Q: The target is a Vibrio protein containing HipA N-terminal subdomain 1, possibly just one domain of it: MSKLQQLDVFIGTNTKLGRLILPIGTETEFSFIYEDEWKHTGFPISPHIPFDDQASPRSIENYLRKLLPEGEAFEEMIQNTTISKNNTFGLIRKLGAETSGELSCKGKR

The starting binder is a nanobody: QVQLQESGGGLVQPGGSLRLSCAASGSTFGIFIMGWYRQDPGKGRELVALIFEDGNTKYAGSVKGRFTISRDNAKNTVYLEMSSLKPEDTAVYYCNAQRIGFRGGAGEFWGQGTQVTVSS

Modelled complex:
């Protein structure tokens, strides 16, 4: 019933700041929820995603798309994948799993 | 995989000004949240200023109105312009780069620090 895709969001080496949430069956209905501790000790990751946890799906998606590589780097990222270039959540999940210099630590399937 | 090098520190009189620079090398600079922190001996590092990839900024209350952080993504460089300096601003100033990560890919890098001394 309440099926969700979720990614934990970190800053620095080990600080969880929040969660990115996308309901199953949608591609654009993003939510971003900050960790309560981060609201007390940290800062919003963008002025368009404030600590009130009410950022619009579009504001969240715009932020996420700014994190993706551009141009040839983006084309290389998607070259041998089945992920649509319009699937922002899937691309962000792939980017998080395949960090430069950290790919071997995640392993593979 | 980012190396950060600060410069611009020194000795200055109260009321004076300094400009710190932080040159970054290595990975892509533009996706990092850049910042300046400072530290007295035996204490933890405290946040001074942050600048986000889109140019938005955040300052500690103790430096608002006196310090300005800026970034030049073309030069991979972050600046801290400090004015109306007080003895309380005396510290080692560190450049910091932080990357947001999803499942992984978060990172944090520090420079070696530059000393700022405000003394009459």
């Amino acid at each position: 019933m309440s099926k969700l895709q979720q990614l934990d969001v970190f800053i620095g080496t080990n600080t969880k700041l929040g969660r990115l949430i996308l309901p199953i069956g949608t591609e654009t209905e993003f939510s971003f929820i900050y960790e309560d501790e981060w609201k007390h000790t940290g800062f919003p990751i963008s002025p368009h995603i404030p600590f009130d946890d009410q950022a619009s799906p579009r504001s969240i998606e715009n932020y996420l798309r700014k994190l993706l590589p551009e141009g040839e780097a983006f084309e290389e990222m998607i070259q041998n994948t089945t992920i649509s270039k319009n699937n922002t959540f899937g691309l962000i999940r792939k980017l998080g799993a395949e960090t430069s210099g950290e790919l071997s630590c995640k392993g593979k399937r | 995989q980012v190396q950060l090098q600060e410069s611009g520190g020194g000795l200055v009189q109260p009321g004076g000004s300094l400009r710190l620079s932080c040159a970054a090398s290595g990975s892509t600079f533009g996706i990092f949240i850049m910042g300046w922190y400072r530290q007295d001996p035996g204490k933890g590092r405290e946040l001074v200023a942050l600048i986000f990839e889109d140019g938005n900024t955040k300052y500690a209350g103790s430096v608002k109105g006196r310090f300005t952080i800026s970034r030049d993504n073309a030069k991979n460089t972050v600046y801290l312009e400090m004015s109306s300096l007080k003895p309380e601003d005396t510290a080692v100033y560190y450049c910091n780069a932080q990357r947001i990560g999803f499942r992984g890919g978060a990172g944090e890098f520090w420079g070696q620090g530059t000393q700022v001394t405000v003394s009459s």

How does it sit?

A: Numbering each chain sequentially, rather than by an antibody scheme, CDR3 makes backbone hydrogen bonds with target D8, F10 and G12, and tucks its F102 among hydrophobic side chains. CDR2 gathers around target F43. All structures and binding effects here come from computation, not measurement.

Q: The first trial is F29R+E108D. Binder F29 has no steady contact, and E108 rests against target G12. What happens?

A: Computed binding goes up sharply, making this the running best. R29 hydrogen-bonds to the backbone of target K66 and L68, while D108 keeps the old contact. The pose shifts, bringing binder F32 against target I11, W38 and F43 and shedding some CDR2 contacts. Arginine plausibly suits exposed carbonyls at a helix end, though neither change is tested alone.

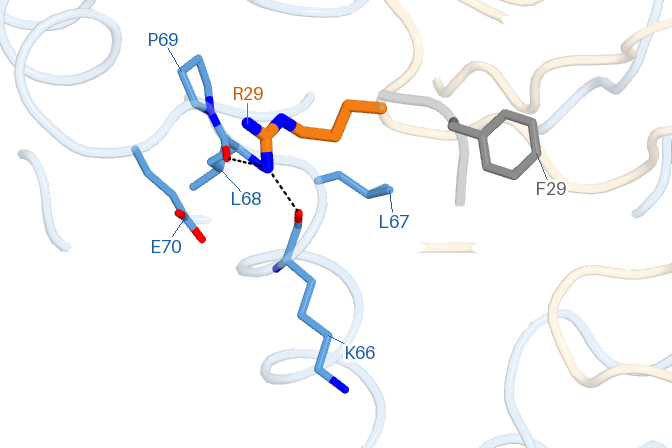
F29R near target K66, L67 and L68, with the old side chain gray (overlaid on the new pose), the new one orange and target residues blue. Each close-up shows one of several predicted models, with close polar atoms joined by dashes; a bond that most other predictions lack is treated as absent in the text.

Q: What about F52P, replacing a ring that touches target F43?

A: It comes out far ahead in the prediction and is carried forward. P52 still meets target F43, now joined by binder L50 and I33, which also reaches target W38. The smaller residue may let its neighbours settle closer.

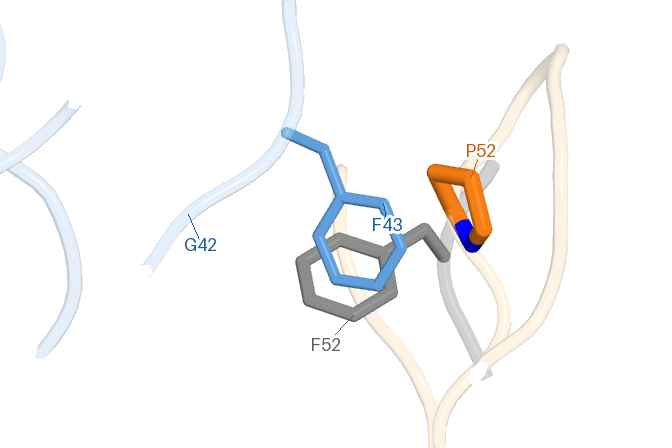
F52P beside target G42 and F43.

Q: Binder N56 only grazes target F43. How does N56Y fare?

A: Computed binding hardly moves, so the running best stays. The tyrosine lies against target F43 and P44, but the added contact brings no evident benefit.

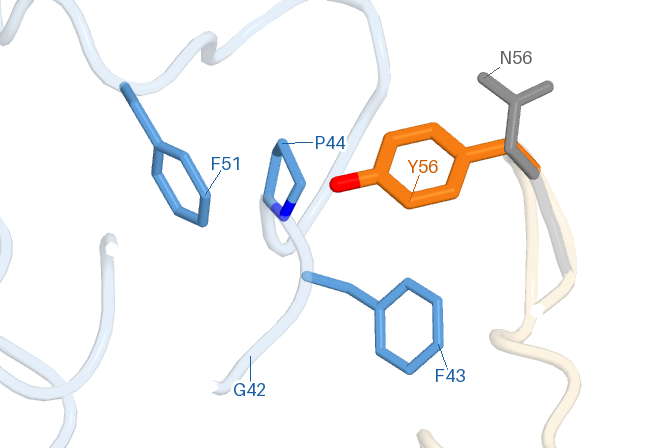
N56Y near target F43 and P44.

Q: And G101D+G104D? Binder G101 pairs its backbone with target F10, and G104 brushes target G96, T99 and S100.

A: The pair is predicted to be very harmful and is dropped. No reliable pose emerges, so there are no contacts to interpret. Charged side chains may not fit where these glycines sit, but either change could be responsible.

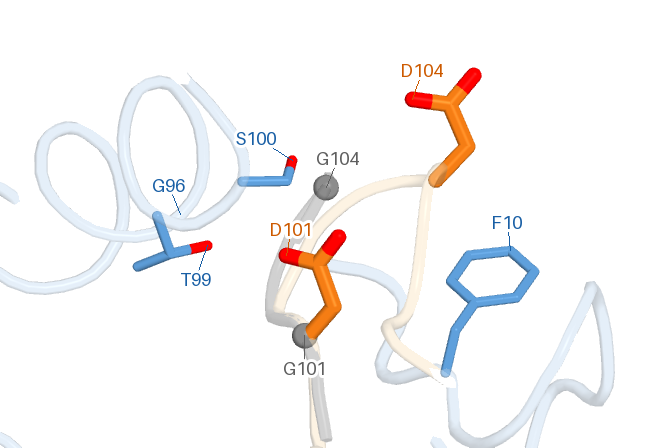
G101D+G104D with target F10, G96, T99 and S100.

Q: Binder I100 nestles against target I11, L17 and I45. What does I100M do?

A: It comes out level in the prediction and is not kept. Methionine touches target V9, I11 and L17, while binder R103 loses a backbone bond to target D8. This patch seems to accept another hydrophobic shape.

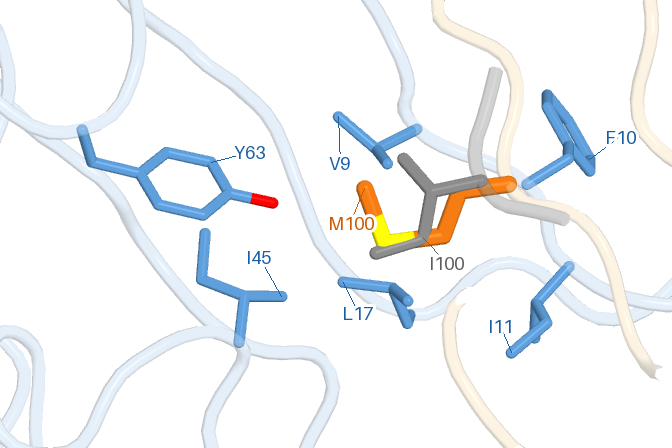
I100M among target V9, I11, L17 and I45.

Q: Next is N56E+D108E, where N56 skims target F43 and D108 meets target G12.

A: Computed binding is essentially unchanged, and so is the running best. Both glutamates repeat the old contacts. Since undoing E108D seems tolerated here, F29R probably mattered more in the first trial.

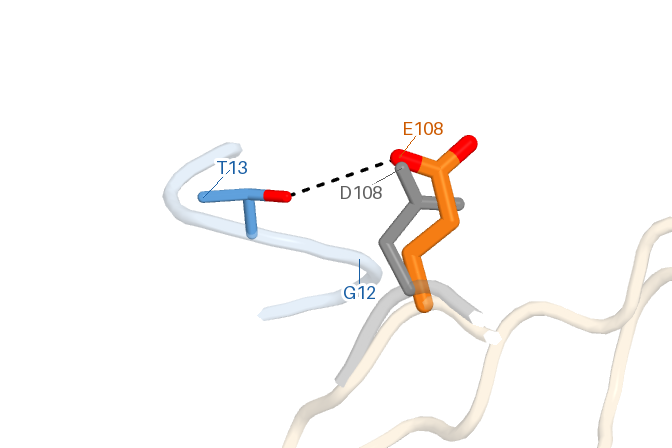
D108E beside target G12 and T13.

Q: What of P52S+D54Y? Binder P52 touches target F43, and D54 touches target P47.

A: This comes out ahead in the prediction and becomes the running best. S52 keeps its contact, while Y54 spreads across target I45, S46 and P47. Binder N56 also settles on target F43, and D108 hydrogen-bonds to target T13. The broad ring may cover this loop better than aspartate, though the two changes are not separated.

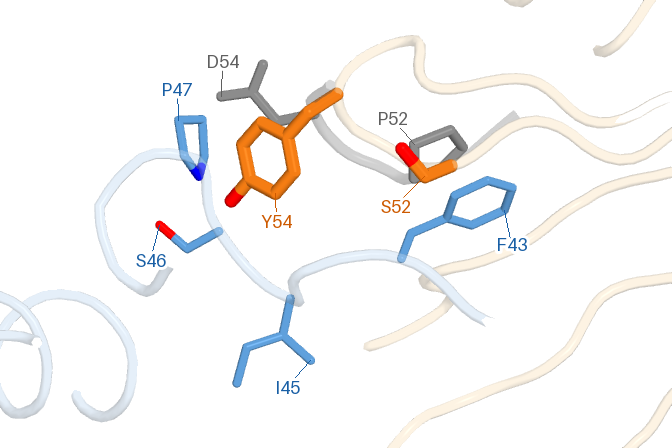
P52S+D54Y with target F43, I45, S46 and P47.

Q: Then I100V+G107N? I100 contacts target I11, L17 and I45, and G107 shares a backbone bond with target G12.

A: The prediction is a tie, and neither is adopted. V100 only brushes its patch, while N107 keeps the backbone bond and leans on target I11 and G12. Gains and losses along CDR3 may cancel.

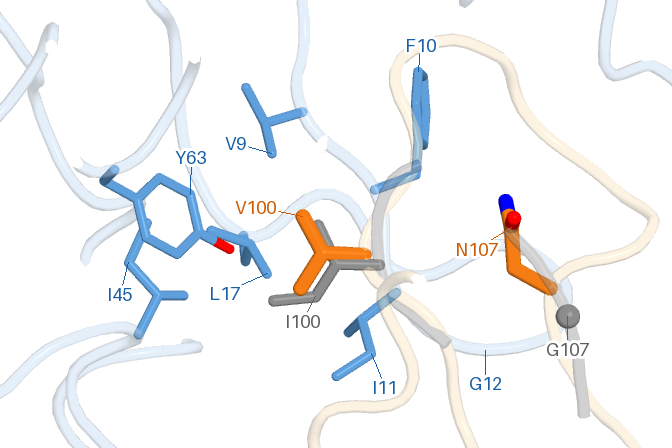
I100V+G107N near target I11, G12, L17 and I45.

Q: Binder R29 now bonds to the backbone of target L68, and I33 meets target I11, W38 and F43. How does R29V+I33V do?

A: Computed binding goes down steeply, so the pair is discarded. V29 has no stable contact, V33 misses target W38, and binder F32 loses target I11, F43 and I45. Both the missing hydrogen bond and looser hydrophobic packing could contribute.

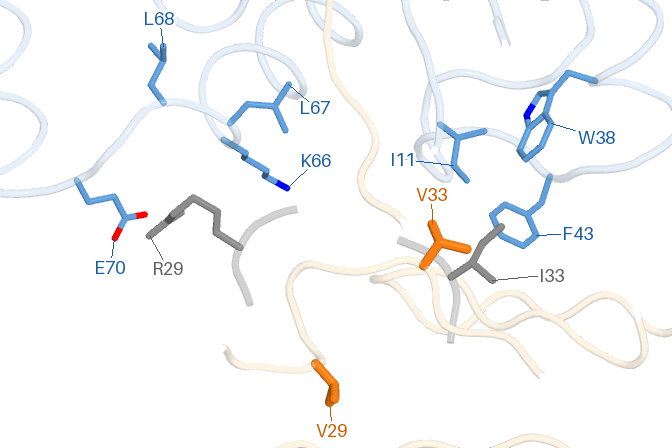
R29V+I33V with target I11, W38, F43 and L68.

Q: And K58H+R103K? K58 bonds to the target's T41 backbone and touches its F43, while R103 grazes target D8 and A97.

A: They are predicted to be harmless, but are not kept. H58 scarcely reaches target F43, and binder L50 loses it. K103 contacts target L7 and R93 and pairs backbones with target D8, perhaps compensating.

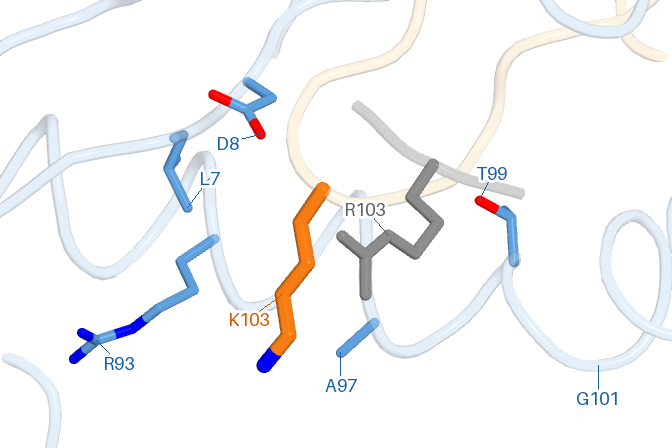
R103K near target L7, D8 and R93.

Q: What about R29S+I100V, altering the residues on the target's L68 backbone and its I11, L17 and I45 patch?

A: That comes out behind in the prediction and is dropped. S29 bonds to the backbone of target L67 instead, and V100 retains only target I11. Because V100 was tolerated in another pairing, losing arginine is the likelier cause.

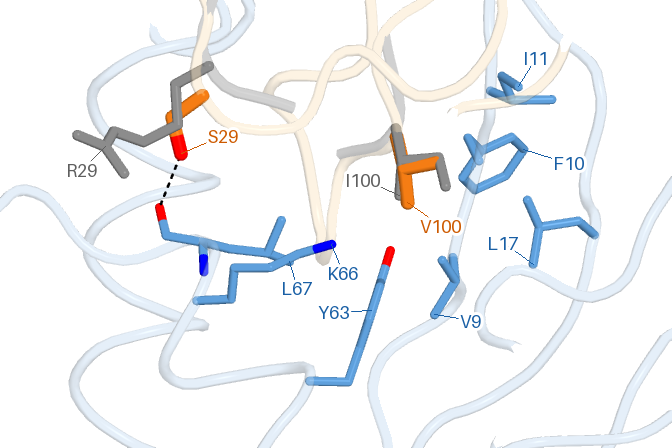
R29S+I100V with target I11, L17, K66 and L67.

Q: Binder G30 has no consistent contact, and L50 sits against target F43. What follows from G30N+L50R?

A: Computed binding holds steady, leaving the running best in place. N30 brushes target L67, and R50 still meets target F43, probably through its hydrocarbon stretch. Binder R29 loses its bond to target L68, so that bond alone may not explain arginine's apparent value.

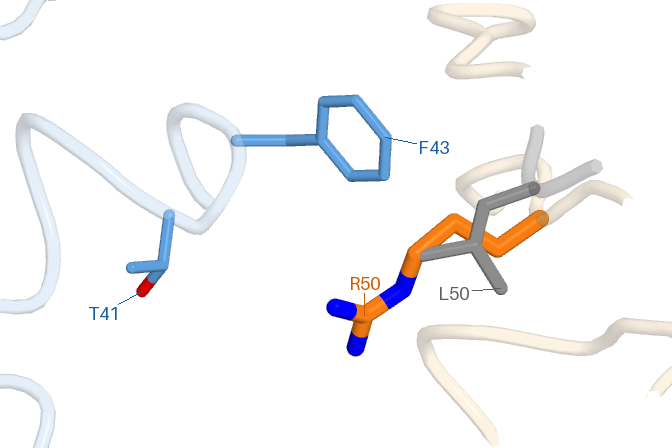
L50R beside target T41 and F43.

Q: And F32L+L50I? F32 covers target I11, F43, P44 and I45, and L50 touches target F43.

A: This is predicted to be harmless, without earning a place. L32 keeps only target I11 and I45, and I50 stays on target F43. An aromatic ring seems optional at binder position 32.

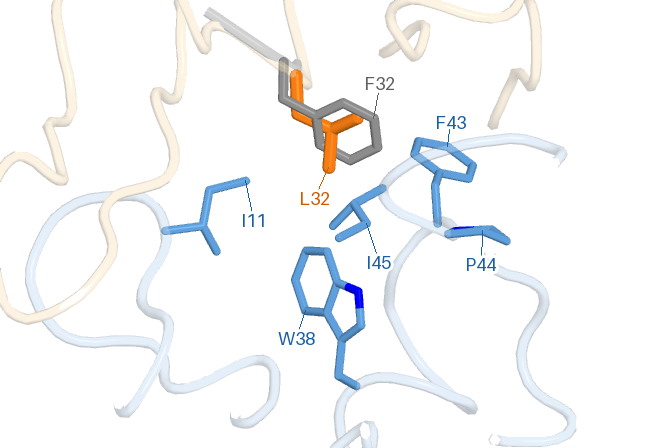
F32L among target I11, F43, P44 and I45.

Q: How about R29S+S52A, with R29 bonded to target L68 and S52 against target F43?

A: Computed binding goes down, and the running best stands. A52 preserves its contact, but S29 finds no lasting partner. Again, the suspicion falls on losing arginine's reach.

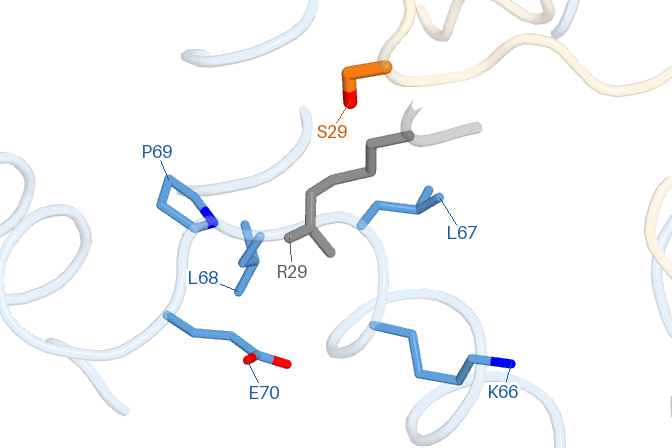
R29S near target K66, L67 and L68.

Q: Consider F32Y+I33F. Both old residues touch target I11 and F43, with F32 also on target P44 and I45, and I33 on target W38.

A: The prediction shows no real difference, so neither is retained. Y32 keeps target I11 and I45 and bonds to the target's P44 backbone, while F33 keeps isoleucine's partners. Binder L50 and S52 lose target F43, possibly offsetting any gain.

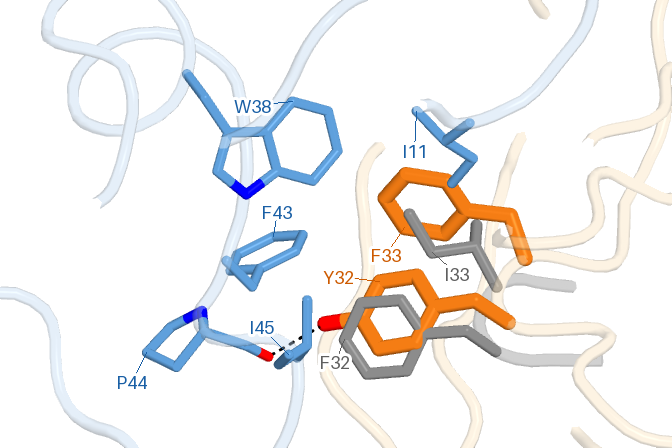
F32Y+I33F with target I11, W38, F43, P44 and I45.

Q: What does K58R+A106V do? K58 engages target T41 and F43, and A106 lies on target F10 and I11.

A: It comes out even in the prediction and is left aside. R58 does much what lysine did, while V106 merely skims target G12 and T13. Binder E53 gains a salt bridge and Y54 a hydrogen bond to target K66, but weaker CDR3 packing may balance these.

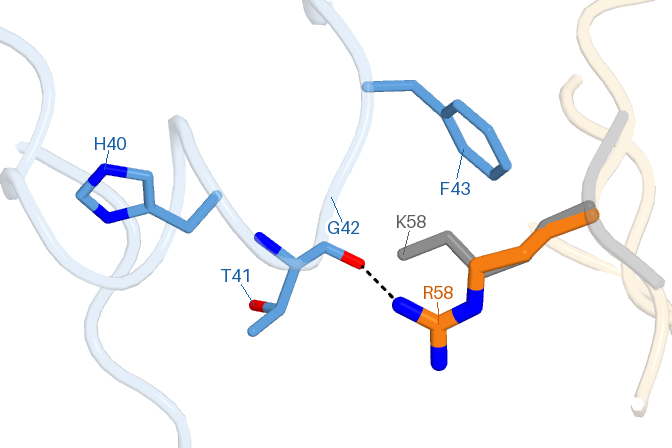
K58R beside target T41 and F43.

Q: And F32W+Y54S? F32 sits on target I11, F43, P44 and I45, and Y54 spans target I45 through P47.

A: The pair is predicted to be strongly harmful and is rejected. W32 adds target W38, but S54 holds only target P47, and binder D108 loses its bond to target T13. Lost tyrosine coverage is a plausible cause, although tryptophan's bulk may also matter.

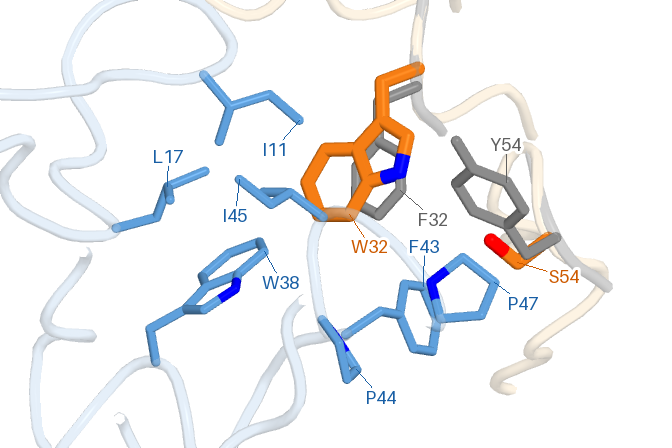
F32W+Y54S with target W38, F43, I45 and P47.

Q: What about F32Y+R99I? F32 occupies that same patch, and R99 pairs backbones with target G12.

A: It comes out far behind in the prediction and is not kept. Y32 again bonds to target P44, but I99 loses the backbone pairing and only grazes target F10 through G12. Binder Y54 also loses target I45. Since Y32 was tolerated earlier, R99I is the likelier cause, perhaps by distorting CDR3.

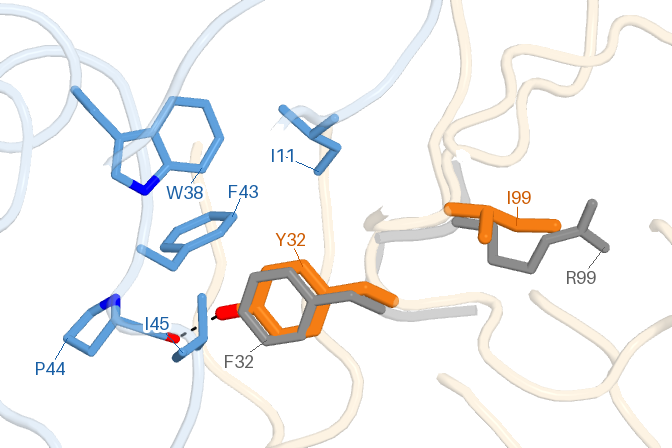
F32Y+R99I with target I11, F43, P44 and I45.

Q: Which design is best overall?

A: The one carrying F29R+F52S+D54Y+E108D, far ahead of the start in computed binding and with a confidently predicted interface: QVQLQESGGGLVQPGGSLRLSCAASGSTRGIFIMGWYRQDPGKGRELVALISEYGNTKYAGSVKGRFTISRDNAKNTVYLEMSSLKPEDTAVYYCNAQRIGFRGGAGDFWGQGTQVTVSS

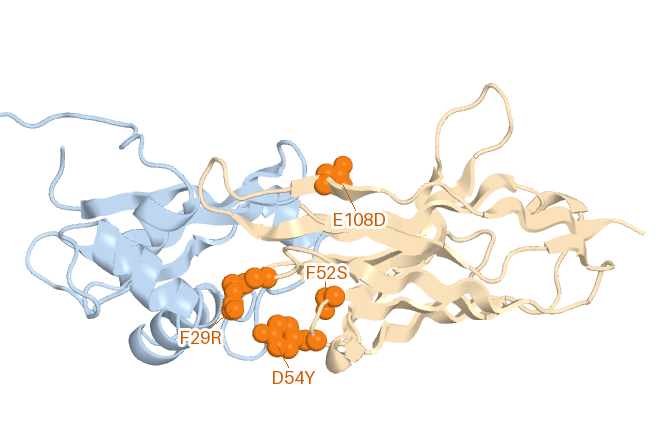
The final complex, with the target pale blue, the binder pale orange and side chains that differ from the start as orange spheres.

Q: So what does this target want from a binder?

A: The predictions favor a CDR3 whose R99, G101 and G107 pair backbones with target F10 and G12, with hydrophobic residues at 100 and 102, though F102 is never varied. They also favor binder R29 near the target's L68 backbone, hydrophobic or aromatic residues at 32 and 33 over target I11 and F43, and a small residue at 52 together with Y54 across target I45 through P47.

Binder positions 50, 56 and 58 appear permissive. Judging from paired changes, the predictions disfavor shortening binder R29 or Y54, placing isoleucine at 99, and putting aspartates at 101 and 104 together. Extra contacts alone do not reliably raise computed binding.